Q: The target is a 3'-5' exonuclease from Pseudonocardiaceae.

Target sequence: MNSTIPPAFDGRRLAVVDVEGNGQHPPEIVELGLLPISSPGEARGEDILGWLVRPSEPITTFVTRRVHGITNEDVARVPPWSAVADQVRSLLADRILVAHNASVEYKVLTSHLPAWEPALVLDSLRLAQVADMAALPGIGTQAIEGGLW

Starting binder: MAYKKFKEEGPPSKAMRQVFVIKKALDIMIEIINKDPEALLDFNIDDEVREKVKEYLRERRRR

This is the structural model for those sequences.
């Protein structure tokens, strides 16, 4: 049993990410949200960055209608992944990755970023399961104050 | 510009909204880890999952 917490966690930088895909297999990123965090507790929601990305294979009608609402027209004139990859890699470099159901983000991001490997990958889904944060539709929306939507 | 900032030019995207929610969860996760450092292991994804992803990518790159 390895119970050691890396001493560097307290001084480590983090990145919170969420990825939306085109619905293909393998999936391609069409939208990315990213919040770089230099110390725990210091980043603000207004520091969140967003990208729209043009995929090489089209976005399926299913994911547009049932998942994220992004259409092929929405991404027809935005940069492809190759044009943003280096910027995203720089922002993620040397950071702990944090995501909801994080194995999904880990797989997609490692496929899109050659040679990138985060030291740790934290999954906020496990918090919701452990802390009795019942998964209500929009539980994250209920935690967002100030009319973001 | 390759990205937009939260609340610039209309409502934030779904991915940005999800990041906002996940940040709130992270704050709670950090509180838990501060009280019990071993809880970090509960939030970290399995090493076996990470290895399977790496193997998948190695297989895709071979010709």
């Amino acid at each position: 049993m390895n119970s050691t917490i890396p001493p560097a966690f307290d001084g480590r930088r983090l990145a919170v990410v969420d990825v939306e895909g085109n619905g293909q297999h393998p999936p391609e990123i069409v939208e990315l949200g990213l919040l770089p965090i230099s110390s725990p507790g210091e980043a603000r929601g207004e520091d969140i960055l967003g990208w729209l990305v043009r995929p090489s294979e089209p976005i399926t009608t299913f994911v547009t209608r049932r998942v994220h609402g992004i259409t092929n027209e929405d991404v027809a004139r935005v940069p492809p992944w190759s044009a943003v990859a280096d910027q995203v890699r720089s922002l993620l470099a040397d950071r702990i990755l944090v995501a909801h159901n994080a194995s999904v983000e880990y797989k997609v991001l490692t496929s899109h970023l050659p040679a990138w490997e985060p030291a740790l990958v934290l999954d906020s889904l496990r918090l919701a399961q452990v802390a009795d944060m019942a998964a209500l539709p929009g539980i994250g929306t209920q935690a967002i104050e100030g009319g973001l939507w | 510009m390759a990205y937009k900032k939260f609340k610039e030019e209309g409502p934030p995207s779904k991915a940005m909204r999800q990041v906002f929610v996940i940040k709130k969860a992270l704050d709670i996760m950090i509180e838990i880890i501060n009280k019990d450092p071993e809880a970090l292991l509960d939030f970290n994804i399995d090493d076996e999952v990470r290895e399977k992803v790496k193997e998948y990518l190695r297989e895709r790159r071979r010709r």

A: All structures and binding outcomes here are computed predictions, with no experiments behind them.

Q: Binder Lys14 forms a salt bridge with target Glu20, while binder Met29, Leu40 and Asp42 touch the target's Leu120–Leu127 stretch. Rate Lys14Met, Met29Val, Leu40Tyr and Asp42Tyr together as positive, negative or null for affinity.

A: Strongly negative, by prediction. The salt bridge disappears, along with hydrogen bonds to target Val67 and Arg126. The new side chains still make packing contacts, but these probably cannot replace the polar links.

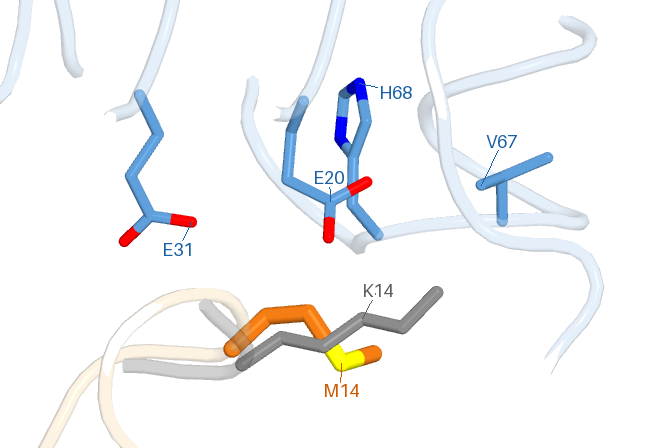
Lys14Met, old side chain gray and new orange, with target Glu20, Val67 and His68 in blue. Throughout, dashed lines are the polar contacts of just the one model drawn; only those that persist from model to model count as bonds in the text.

Q: Binder Phe43 pairs backbones with target Asp123; binder Glu38 has no lasting contact. What is the expected affinity change for Glu38Ser with Phe43Tyr?

A: A decrease. Tyrosine still bonds to target Asp123, but the backbone pairing goes and the binder shifts, which may loosen its first helix.

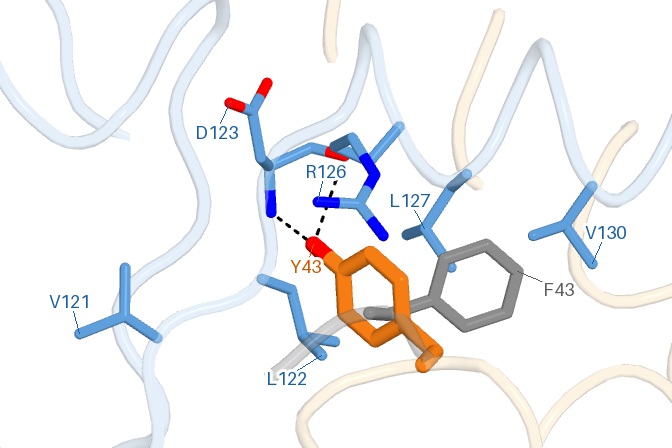
Phe43Tyr with target Asp123, Arg126 and Leu127.

Q: Binder Ala15 sits against target Glu31, binder Arg50 pairs with target Glu117, and binder Arg17 has no steady partner. Briefly: Ala15Ser, Arg17Ala, Phe43Asp and Arg50Glu, and binding?

A: They greatly impair predicted binding. Serine adds hydrogen bonds, but aspartate loses the ring's contacts, the salt bridge breaks and the binder moves. Those losses probably dominate.

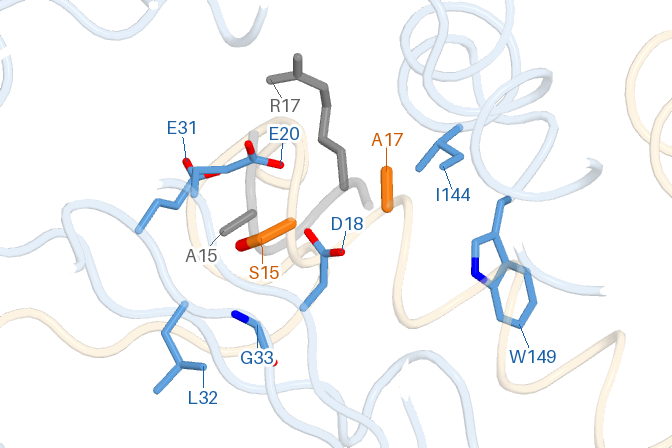
Ala15Ser and Arg17Ala with target Glu31, Gly33 and Ile144.

Q: Binder Asn34 lacks a partner, while binder Val49 grazes target Ser103 and binder Val53 rests on target Tyr106 and Lys107. How would you describe the impact of Ala15Ser, Asn34Arg, Val49Gln and Val53Ala?

A: Positive, as modelled, so this becomes the running best. The serine hydrogen-bonds to target Glu31 and the strand backbone at Leu32 and Gly33. Arginine bonds to target Thr4, and glutamine meets target Val121. The binder's third helix also changes partners, its Lys52 pairing with target Glu117. Any of these could contribute.

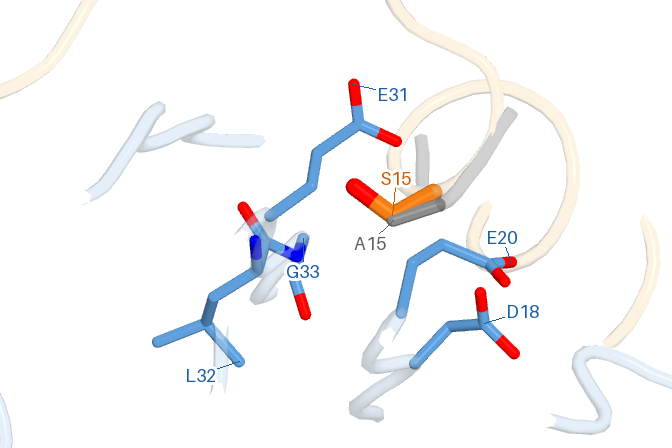
Ala15Ser with target Glu31, Leu32 and Gly33.

Q: Binder Gln18 touches target Asp18, binder Ala25 and Met29 lie by target Leu127, and binder Tyr56 now covers target Phe9, Arg12 and Leu120. Gln18Arg, Ala25Thr, Met29Phe and Tyr56Glu: keep or toss?

A: Toss; predicted binding worsens sharply. Salt bridges form with target Asp18 and Arg12, but apparently cannot offset losing the tyrosine's packing and binder Ser15's bonds to the strand backbone.

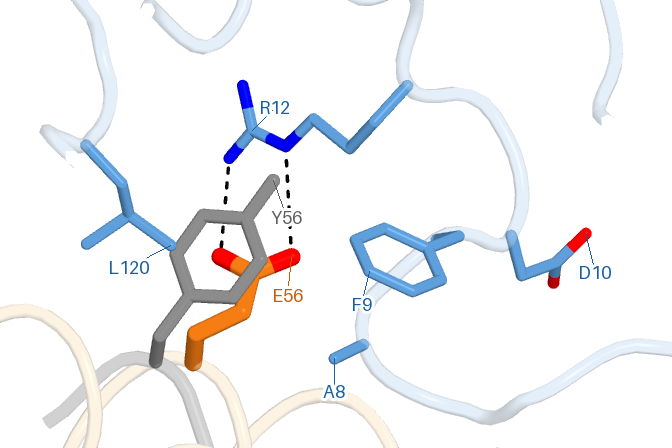
Tyr56Glu with target Phe9, Arg12 and Leu120.

Q: Binder Tyr3 lies against target Leu49, Trp51 and Gln87, and binder Arg34 bonds to target Thr4. Is Tyr3Ile with Arg34Glu positive, negative or null for affinity?

A: Predicted to be about null, so the running best stands. Isoleucine retains only target Leu49, and glutamate just brushes target Pro7, suggesting that neither old side chain is essential.

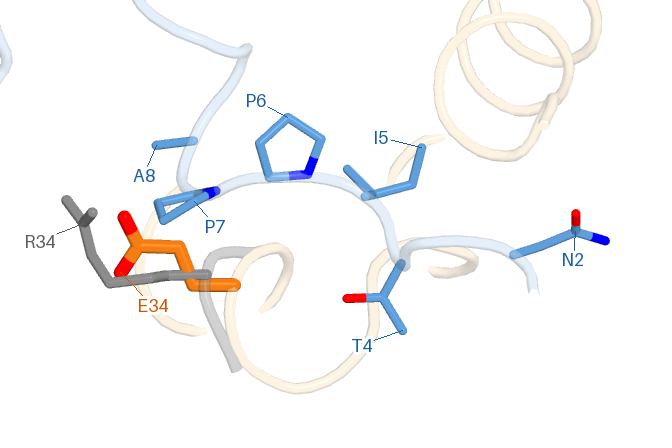
Arg34Glu with target Asn2, Thr4 and Pro7.

Q: Binder Val19 nestles against the target strands around Val16 and Gly33; binder Leu40 touches target Phe9, Leu120 and Leu122. What affinity change is expected from Val19Ile and Leu40Met?

A: A decrease. Isoleucine keeps most contacts, methionine loses target Leu122, and binder Phe6 lets go of target Ile48. Extra bulk against the strands may disturb that loop, though neither edit is isolated.

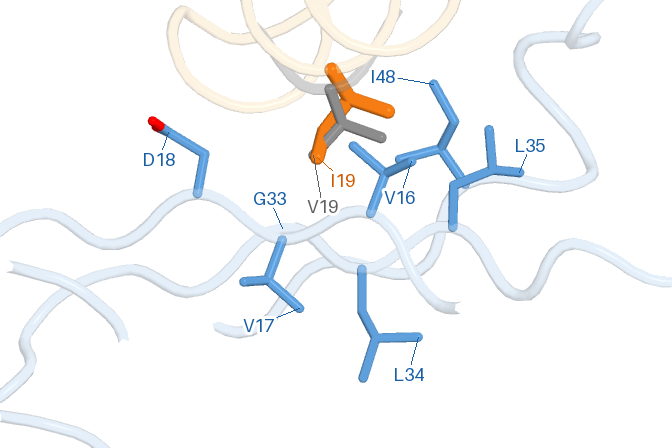
Val19Ile with target Val16, Gly33 and Ile48.

Q: Binder Phe6 and Met16 both rest on target Ile48, binder Ala2 grazes target Trp51, and binder Val21 touches target Ile144. Briefly, what do Ala2Glu, Phe6Ile, Met16Ser and Val21Arg do?

A: They severely impair modelled binding. Arginine pairs with target Asp18, but the other new residues find no stable contacts and the binder shifts. Lost packing around target Ile48 is a likely cause.

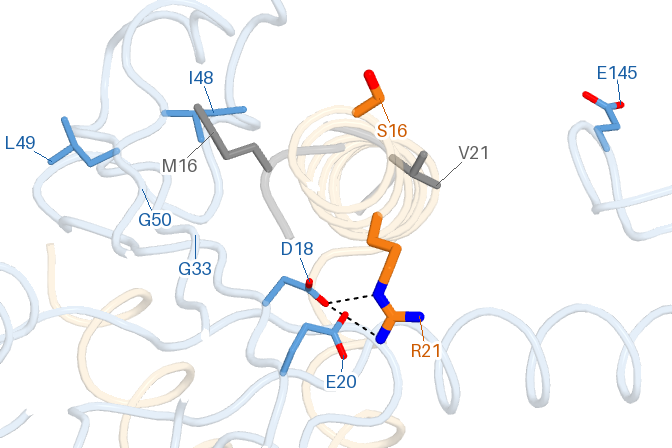
Val21Arg and Met16Ser with target Asp18, Ile48 and Leu49.

Q: Binder Ala2 and Tyr3 lie by target Trp51, binder Lys14 by target Glu20, and binder Val19 on the strands. How would you describe Ala2Gly, Tyr3Gly, Lys14Met and Val19Ile?

A: Negative for predicted binding. The glycines make backbone hydrogen bonds to target Trp51 and Gln87, but methionine keeps only target His68. A floppier loop and the missing salt bridge may both matter.

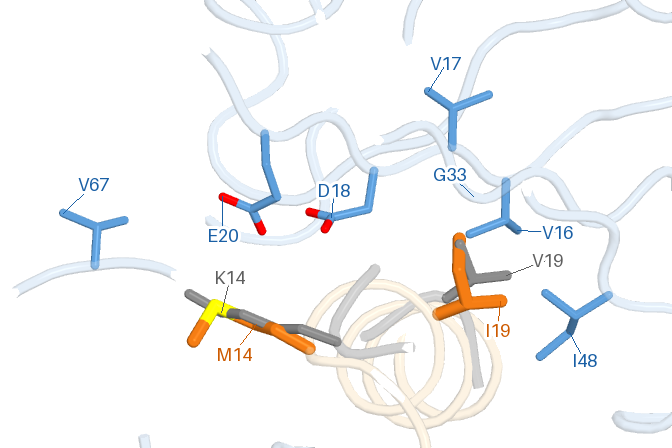
Val19Ile and Lys14Met with target Val16, Glu20 and Val67.

Q: Binder Asp42 bonds through its backbone to target Arg126, and binder Phe43 lies across target Leu127 and Val130. Asp42Glu with Phe43Asn: keep or toss?

A: Toss; computed binding worsens. Glutamate makes only glancing contact, and asparagine reaches target Leu122 and Asp123 but leaves the neighbouring helix. That largely nonpolar patch probably prefers a phenyl ring.

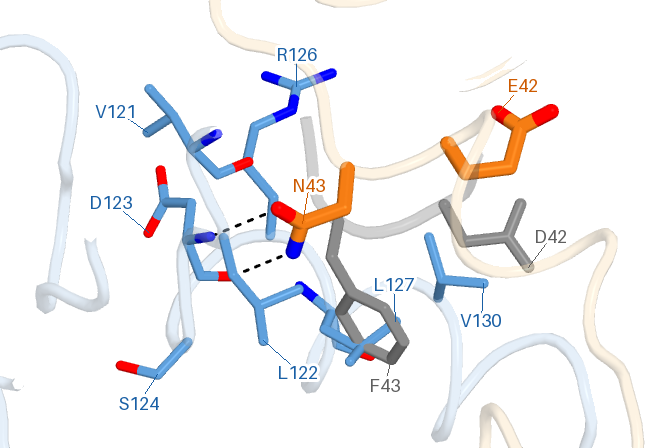
Phe43Asn and Asp42Glu with target Asp123, Arg126 and Val130.

Q: Binder Tyr3 touches target Leu49, Trp51 and Gln87, and binder Met16 runs along target Ile48 to Gly50. Rate Tyr3Pro with Met16Gln for affinity.

A: Positive, by prediction, and both edits join the running best. Glutamine preserves methionine's contacts and adds a hydrogen bond to the target Ile48 backbone. Proline keeps target Leu49 and Trp51 and may stiffen the binder's loop. Either could account for the gain.

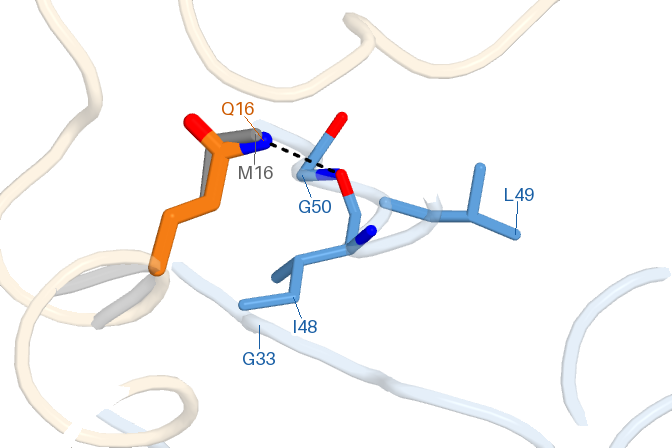
Met16Gln with target Ile48, Leu49 and Gly50.

Q: Binder Lys4 pairs backbones with target Gly50, binder Leu26 touches target Leu14 and Val98, and binder Ile30 and Tyr56 meet target Phe9. What is the expected affinity change for Lys4Val, Leu26Phe, Ile30Thr and Tyr56Lys?

A: A large decrease. The backbone pairing survives and phenylalanine gains contacts, including target Phe9, but threonine and the new lysine both lose that ring. The lysine also sits beside target Arg12, where repulsion probably adds to the cost.

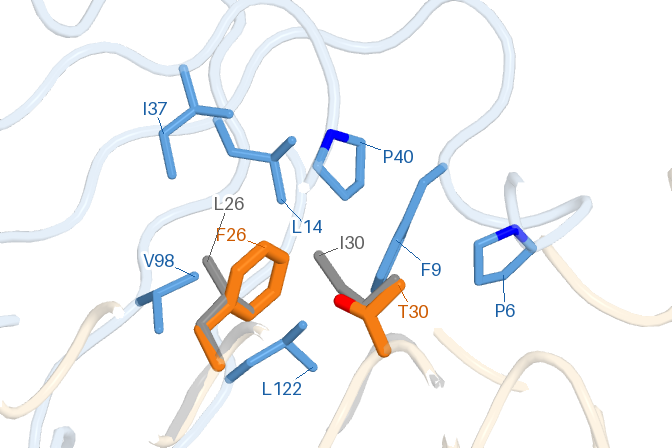
Leu26Phe and Ile30Thr with target Phe9, Leu14 and Pro40.

Q: Binder Gln18, Val21, Met29 and Leu57 touch target Asp18, Gln142, Ser124 and Ala8, respectively. Briefly: Gln18Phe, Val21Leu, Met29Phe and Leu57Phe?

A: Predicted binding suffers badly. One ring now abuts the charged target Asp18, another trades target Ser124 for Leu122, and binder Ser15 loses its bonds to the strand backbone. The added bulk may unseat the first helix.

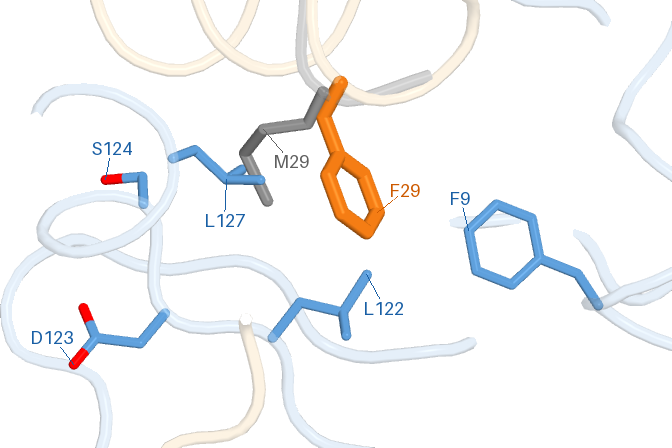
Met29Phe with target Leu122, Ser124 and Leu127.

Q: Binder Phe6 holds target Ile48, which binder Lys5 only brushes; binder Ile28 touches target Leu127, and binder Glu31 grazes target Asn2. What is the impact of Lys5Trp, Phe6Leu, Ile28Thr and Glu31Val on binding?

A: Negative, as modelled. Tryptophan reaches target Arg77 to Pro79 and threonine adds target Ile139, but the loop's backbone bonds to target Ile48 and Gly50 vanish, which probably matters more.

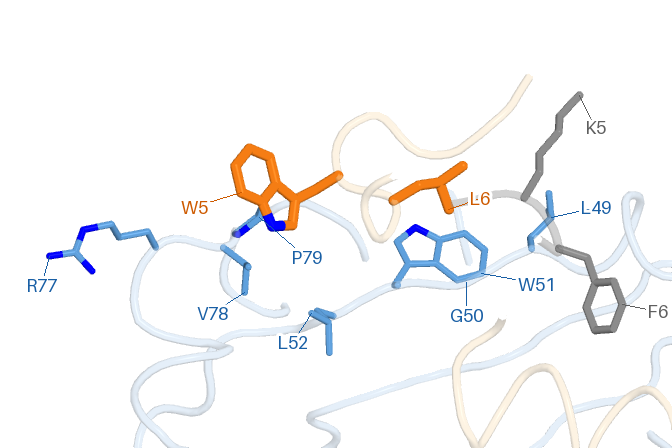
Phe6Leu and Lys5Trp, with the old binder overlaid on the new pose, near target Gly50, Arg77 and Pro79.

Q: Binder Met29 contacts target Ser124 and Leu127, and binder Arg60 rests on target Pro7. Met29Tyr with Arg60Tyr: keep or toss?

A: Toss; binding is predicted to weaken. Binder Tyr29 swaps target Ser124 for Leu122, binder Tyr60 hardly reaches the surface, and binder Tyr56 loses target Ala119. Flexible side chains may fit these sites better than rings.

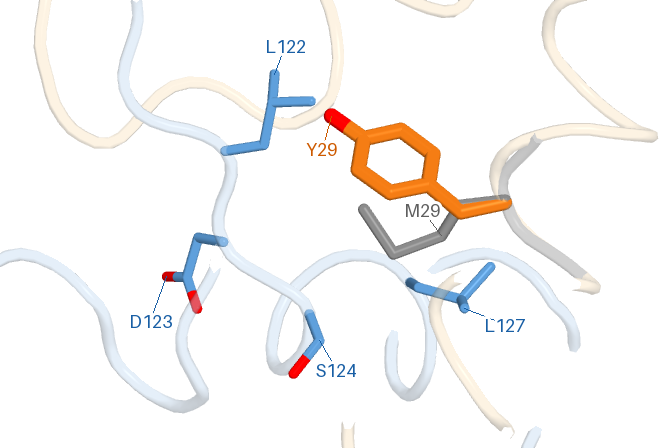
Met29Tyr with target Leu122, Ser124 and Leu127.

Q: Binder Met1 and Arg60 touch target Pro79 and Pro7, respectively, while binder Phe6 and Gln16 bond to target Ile48. Rate Met1Trp, Phe6Trp, Gln16His and Arg60Lys for affinity.

A: Negative, by prediction. Both proline contacts persist, but binder Trp6 only skims target Ile48 and histidine bonds to target Gly45 instead. Losing the hydrogen bonds to target Ile48 is a plausible cause.

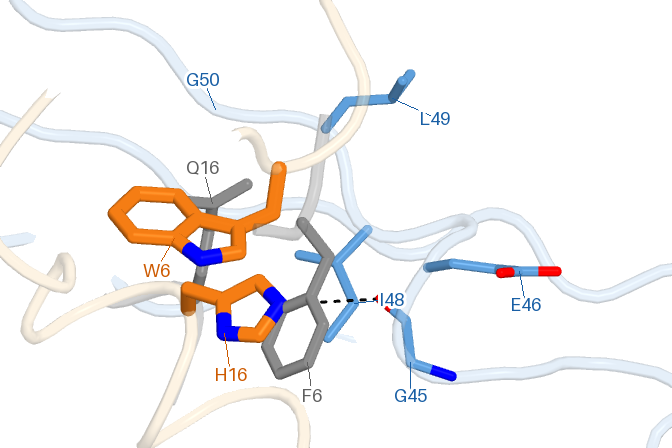
Phe6Trp and Gln16His with target Gly45 and Ile48.

Q: Which design is best overall?

A: The one carrying Tyr3Pro, Ala15Ser, Met16Gln, Asn34Arg, Val49Gln and Val53Ala. Its interface is confidently modelled, and it is predicted to bind better than the start.

Its sequence: MAPKKFKEEGPPSKSQRQVFVIKKALDIMIEIIRKDPEALLDFNIDDEQREKAKEYLRERRRR

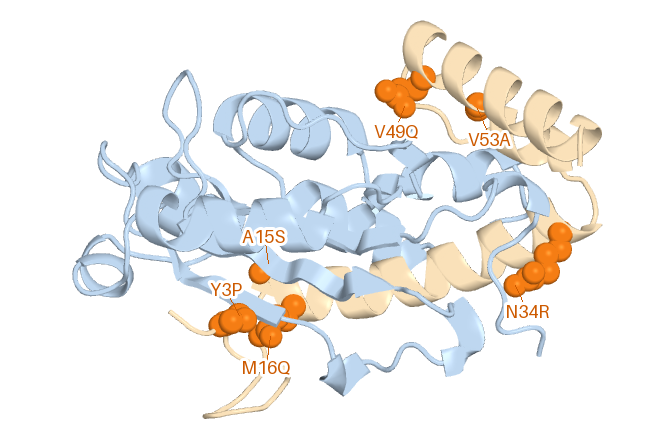
The final complex, target pale blue and binder pale orange, with changed side chains as orange spheres.

Q: What does this target want from a binder?

A: The predictions favor a first helix seated closely on the target's strands. Binder Ser15 and Gln16 offer polar groups to the target backbone, binder Val19, Ile22 and Leu26 supply aliphatic packing, and binder Lys14 places a positive charge near target Glu20. Around this core, they favor aromatic anchors: binder Phe6 at target Ile48, binder Phe43 at target Leu127, and binder Tyr56 at target Phe9. Binder positions 3 and 34 look more tolerant.

Designs fare worse when they replace those anchors, enlarge binder Val19, put a ring in place of binder Met29, or gain salt bridges at the expense of packing and backbone bonds. Because the edits come in groups, each single-position preference remains an inference.